# Fitting a minibinder to AhpD

A phenylalanine with arginines for neighbours marks this site on the alkyl hydroperoxide reductase AhpD from Sediminivirga luteola, offering a binder both a greasy ring and positive charge. Our starting point is a 93-residue helical minibinder.

Target: MSERLRIDRLHEGPFRALNALLREVRRSTREAGLDRAVAELLCLRVSQLNGCGACIRVHTGFALRAGVSQDRLDLLAGWREARTFSAQERAALEIAEATVLAVPAGEAAGVPGVGLDEESYARLSGLFTEAQFSALLWNAVLISAYNRMTLFSGRE

Starting binder: QELEESDEFFRELRKRIRSSFFSELDEKNNESVIKYYISLFGDDSEEAKKLKNLLRKIAKADDEDERDELFDKFLDLLEEYDYFGIIIFLLSR

Co-folded model of the target and the binder:
Amino acid sequence: MSERLRIDRLHEGPFRALNALLREVRRSTREAGLDRAVAELLCLRVSQLNGCGACIRVHTGFALRAGVSQDRLDLLAGWREARTFSAQERAALEIAEATVLAVPAGEAAGVPGVGLDEESYARLSGLFTEAQFSALLWNAVLISAYNRMTLFSGRE
Amino acid sequence: QELEESDEFFRELRKRIRSSFFSELDEKNNESVIKYYISLFGDDSEEAKKLKNLLRKIAKADDEDERDELFDKFLDLLEEYDYFGIIIFLLSR
Repeated sequence: MSERLRIDRLHEGPFRALNALLREVRRSTREAGLDRAVAELLCLRVSQLNGCGACIRVHTGFALRAGVSQDRLDLLAGWREARTFSAQERAALEIAEATVLAVPAGEAAGVPGVGLDEESYARLSGLFTEAQFSALLWNAVLISAYNRMTLFSGRE
Repeated sequence: QELEESDEFFRELRKRIRSSFFSELDEKNNESVIKYYISLFGDDSEEAKKLKNLLRKIAKADDEDERDELFDKFLDLLEEYDYFGIIIFLLSR
């Protein structure tokens, strides 16, 4: 089977810049003091929702290193019903779903945020410092870009 | 134990990365593949220099045990220095 086009090979400059940006986002996340488990759960959930197997493998590993038990990873897709996630962890999972699953159908144009109404935005942002909340949003956007590039290449 | 299970997960992850990387080297021009990966480290930081040097050593290694040891060190440093995007793309096959 022929290989799919590798946009990271054809245009390595953009890919190099993307990797540099990710390193900056990860550094900013650590400097903000965001719990590593919270950050990795967000990235893992984004990767699950986008269906990127390679990214799921990587973020599962990092979540385990951050102290997320295998039991909690097994429950992740049902996080709304599970009682094992902290308030910040649940907020990160809600943010992940809001950024990936698109704008709610009932508010076409002019919907503020990435699928968050004003009340949800205030609640979720209130659980973090501004730096921590910004880092969560940067991670969600950037990991989604990696997920999509990986999937387009036919990689698993 | 949990630690033992975590170690097994990371051992399997590294095995997948190794397989992907060396499959590409075996199927394509070794120098061309190494040149591509070196190009991804666009800064002149000490971290980037160490990673580039490891890639050059891996390309020149004649002994399989030496090559494997150098590759494991390369993976250790990629993770330590937050070159996460490269790790993602090393997992693809």

Every structure and outcome here is computed, not measured, with effects judged by comparing modelled interfaces. Each variant is built on the incumbent, the best design so far, and compared with it. Mutations are always in the binder.

## D82Q and G85W

D82Q with G85W is predicted to be strongly deleterious. Loop residue Asp82 had salt bridges to the target's Arg26 and Arg30, while Gly85 in helix 5 lay near its Leu22 and Tyr146. The variant cannot be placed with confidence, so lost charge and crowding by tryptophan are only suspects.

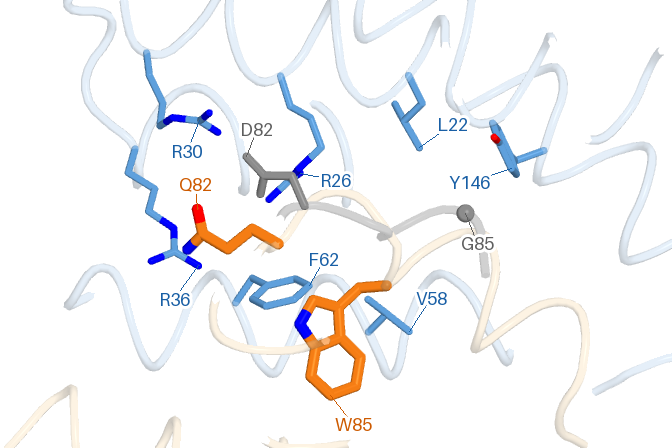
G85W and D82Q, laid onto the earlier pose near target Leu22, Arg26 and Arg30, with old side chains gray, new ones orange and target residues blue. The close-ups each come from a single predicted structure, whose polar contacts are dashed; some don't hold up in repeat predictions, and the text doesn't count them.

## E79R and Y83M

Combining E79R and Y83M is expected to hurt badly. Glu79 in helix 4 paired with target Arg65, and loop residue Tyr83 rested against target Arg23. No reliable pose emerges. Charge reversal beside Arg65 could cause repulsion, though the methionine may contribute.

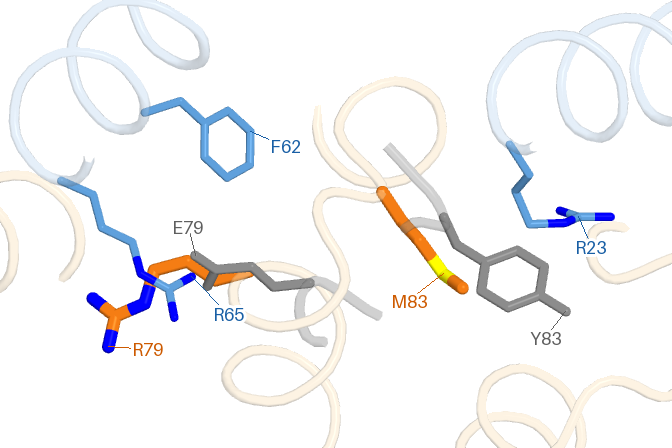
E79R and Y83M with target Arg23, Phe62 and Arg65.

## F10W and E27D

F10W and E27D, both in helix 1, are predicted to be beneficial. Trp10 keeps phenylalanine's packing on the target's Gly61 and Arg65, reaches Phe62, and hydrogen-bonds to the Gly61 backbone, which phenylalanine cannot do. Position 27 has no lasting contact either way, making tryptophan the likelier cause, though it is not tested alone. Both mutations enter the incumbent.

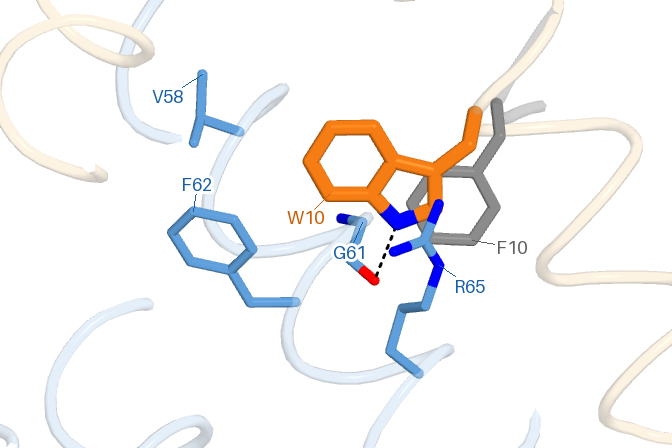
F10W with target Gly61, Phe62 and Arg65.

## R16H and Y36F

The prediction for R16H with Y36F is neutral. In helix 1, histidine eases a like-charge encounter with target Arg57 but gives up packing there. In helix 2, Phe36 still meets target Arg9 and Glu12, without tyrosine's hydrogen bond to Asp8. Gain and loss may cancel, and neither mutation is kept.

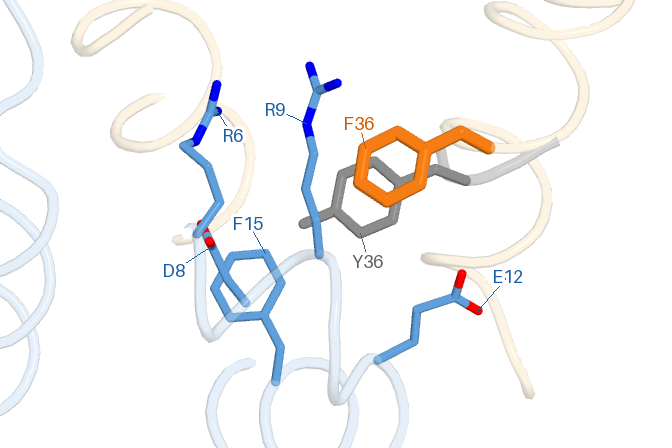
Y36F with target Asp8, Arg9 and Glu12.

## F9L and F41Y

F9L plus F41Y is expected to hurt severely. Phe9 in helix 1 spans the target's Arg57, Thr60, Gly61 and Leu64, whereas leucine covers only the middle pair. The binder's Trp10 also loses its hold on Gly61. Loop position 41 merely grazes target Arg16 with either ring.

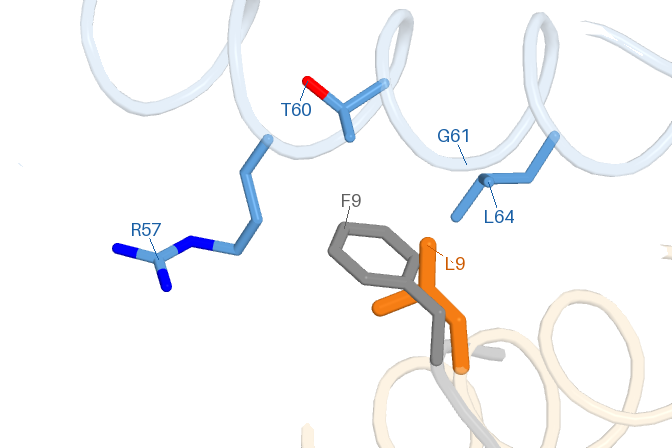
F9L with target Arg57, Thr60, Gly61 and Leu64.

## L13W and L91I

Together, L13W and L91I are predicted to be neutral. In helix 1, tryptophan makes less contact with target Arg57 than leucine did. In helix 5, Ile91 keeps target Val58 but releases Ala54 and Arg57. New contacts from the binder's Ile88 and Phe89 may compensate, and the incumbent stands.

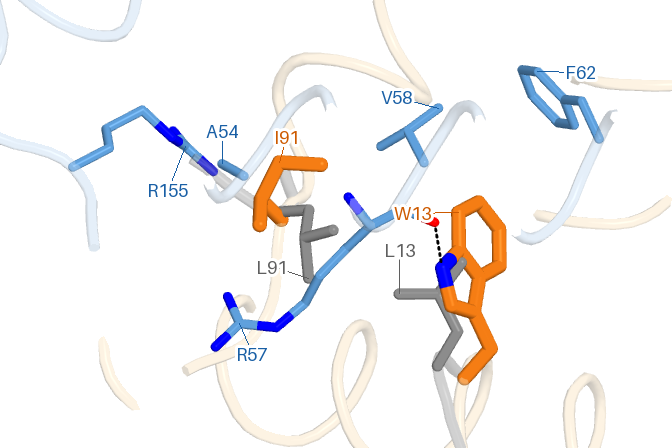
L13W and L91I with target Ala54, Arg57 and Val58.

## F9Y and I88H

No real change is expected from F9Y with I88H. Tyr9 trades packing on target Arg57 for a hydrogen bond to its backbone. His88 in helix 5 extends beyond target Val58 to Cys55, His59 and Tyr146. The broader contact brings no net gain, so both are set aside.

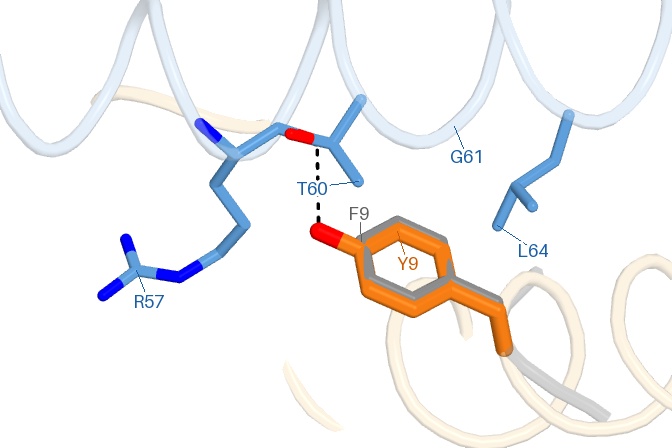
F9Y with target Arg57, Thr60, Gly61 and Leu64.

## F9L

On its own, F9L is predicted to be deleterious. Leucine again misses the target's Arg57 and Leu64, and the binder's Trp10 again loses its hydrogen bond. A broad ring probably covers this patch better and steadies its neighbour. The steeper earlier drop suggests F41Y added a cost that its contacts do not explain.

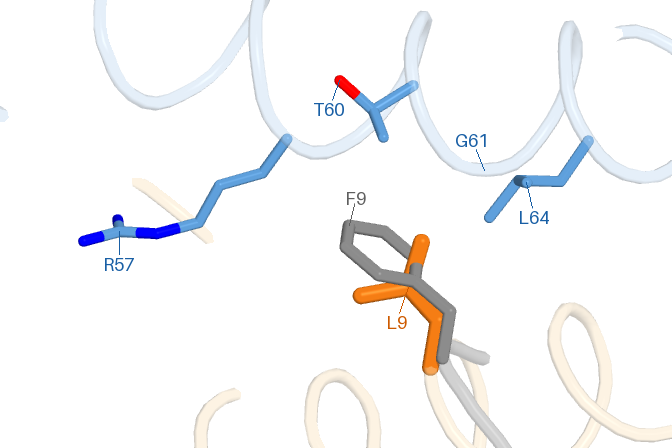
F9L alone with target Arg57, Thr60, Gly61 and Leu64.

## L91A

L91A is expected to help. Leucine pressed on the target's Ala54, Arg57 and Val58, while alanine only brushes Ala54 and Val58. Meanwhile the binder's Leu13 gains target Val58 and its Ile88 gains Tyr146. Removing bulk may let the surrounding side chains settle closer. Ala91 is carried forward.

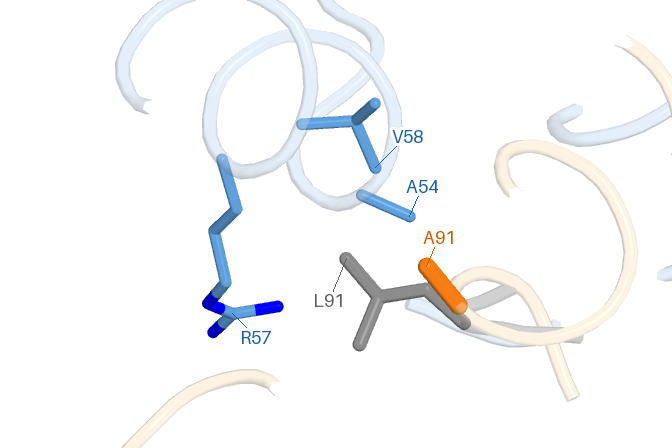
L91A with target Ala54, Arg57 and Val58.

## E79Q and D82A

The pair E79Q and D82A is predicted to be deleterious. Gln79 loses the salt bridge to target Arg65. Ala82 touches target Phe62 but forfeits the bridges to Arg26 and Arg30 and a backbone hydrogen bond to Arg23. These arginines appear to want acidic partners, although the two losses cannot be separated.

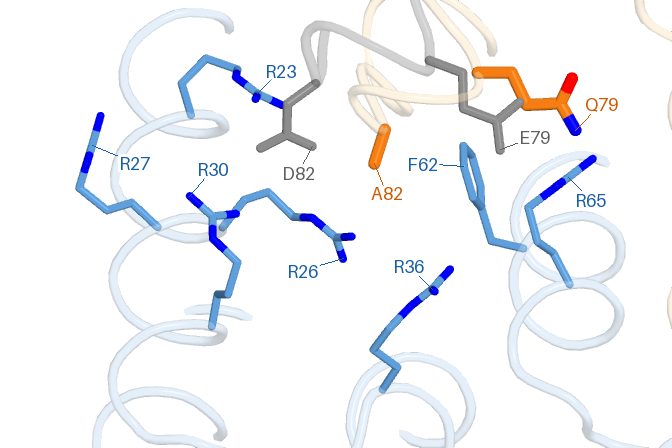
E79Q and D82A with target Arg26, Arg30, Phe62 and Arg65.

## F89Y and A91T

F89Y with A91T, both in helix 5, comes out neutral in the prediction. Tyr89 preserves packing on the target's Asp8 and Phe15 and adds hydrogen bonds to Arg6 and Asp8. Thr91 restores the contacts leucine had, while the binder's Leu13 leaves target Val58. The effects may offset, and neither mutation stays.

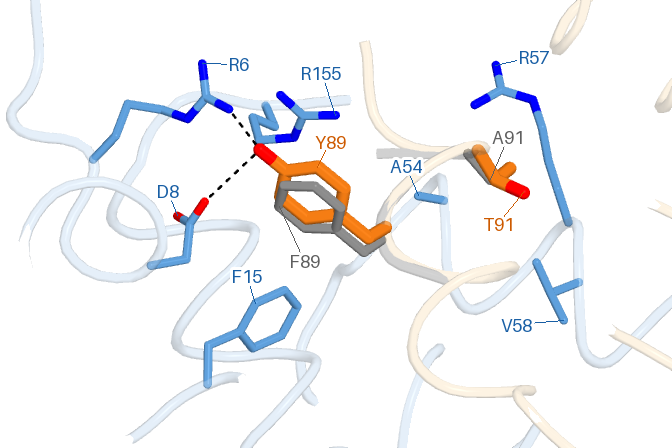
F89Y and A91T with target Arg6, Asp8, Phe15, Ala54 and Val58.

## L40E and S92Y

L40E alongside S92Y is expected to hurt considerably. In helix 2, Glu40 stays on target Phe15 and adds a hydrogen bond to the Arg16 backbone. Tyr92 in helix 5 reaches past target Thr150 to Arg155. Charge against a hydrophobic ring, or bulk near position 91, could explain the decline, but neither is isolated.

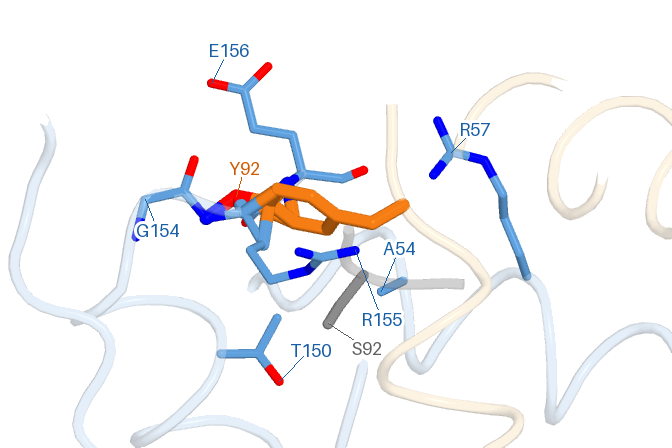
S92Y with target Thr150 and Arg155.

## S6A and F9Y

S6A and F9Y in helix 1 are predicted to be neutral. Ala6 adds target Arg65 to serine's contact with Leu64. Tyr9 retains all of phenylalanine's packing and hydrogen-bonds to the target's Arg57 backbone. The ring seems to matter more than the hydroxyl, and the incumbent remains.

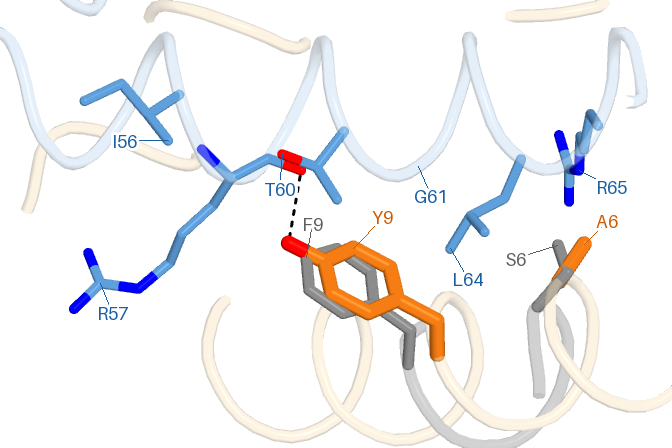
S6A and F9Y with target Arg57, Leu64 and Arg65.

## Y83F

Y83F is expected to make little difference. The ring still lies against target Arg23, and losing the hydrogen bond to it has no evident cost. The binder keeps Tyr83.

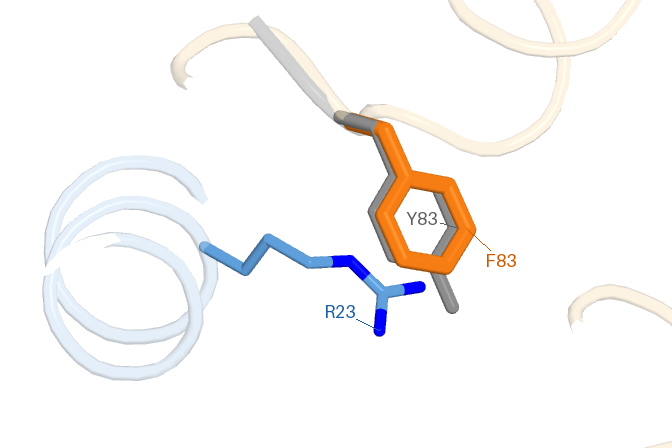
Y83F with target Arg23.

## E47V and F84A

E47V with F84A is predicted to be beneficial. Position 47 in helix 3 has no stable target contact before or after. In helix 5, Ala84 meets the target's Arg26 and Phe62 just as phenylalanine did, while the binder's Ile87 and Ile88 gain target Val58. A smaller side chain may seat the helix better, though valine could act indirectly. Both are kept.

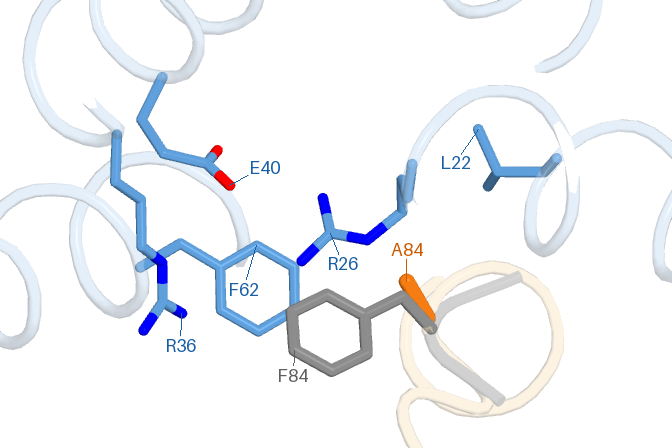
F84A with target Leu22, Arg26 and Phe62.

## The resulting design

The best design carries F10W, E27D, E47V, F84A and L91A. Its predicted interface is confident and ranks far above the starting one.

Final binder: QELEESDEFWRELRKRIRSSFFSELDDKNNESVIKYYISLFGDDSEVAKKLKNLLRKIAKADDEDERDELFDKFLDLLEEYDYAGIIIFLASR

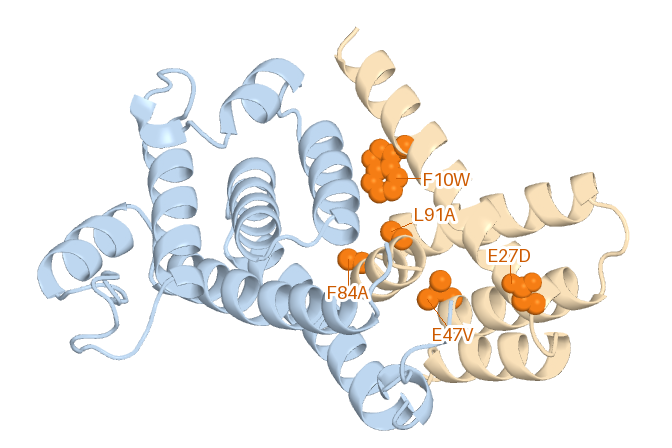
The final complex, with the target pale blue, the binder pale orange and side chains that differ from the start as orange spheres.

## What AhpD wants from a binder

The predictions favor aromatic rings on helix 1: phenylalanine or tyrosine at position 9, across the target's Arg57 to Leu64, and probably tryptophan at 10, beside its Gly61 and Phe62. They also favor acids at binder positions 79 and 82, facing target Arg65, Arg26 and Arg30.

On helix 5, the modelled preference is for alanine over leucine at 91, and possibly alanine at 84, with the binder's Leu13, Ile87 and Ile88 gathering around target Val58. Binder Leu40 and Phe89 cover target Phe15. Hydroxyls on rings 83 and 89 look optional.

Avoid leucine at 9, and treat removal of the acids as risky. Large rings at 85 or 92, glutamate at 40 and tyrosine at 41 also warrant caution, although each is predicted to hurt only as part of a pair, with no test alone.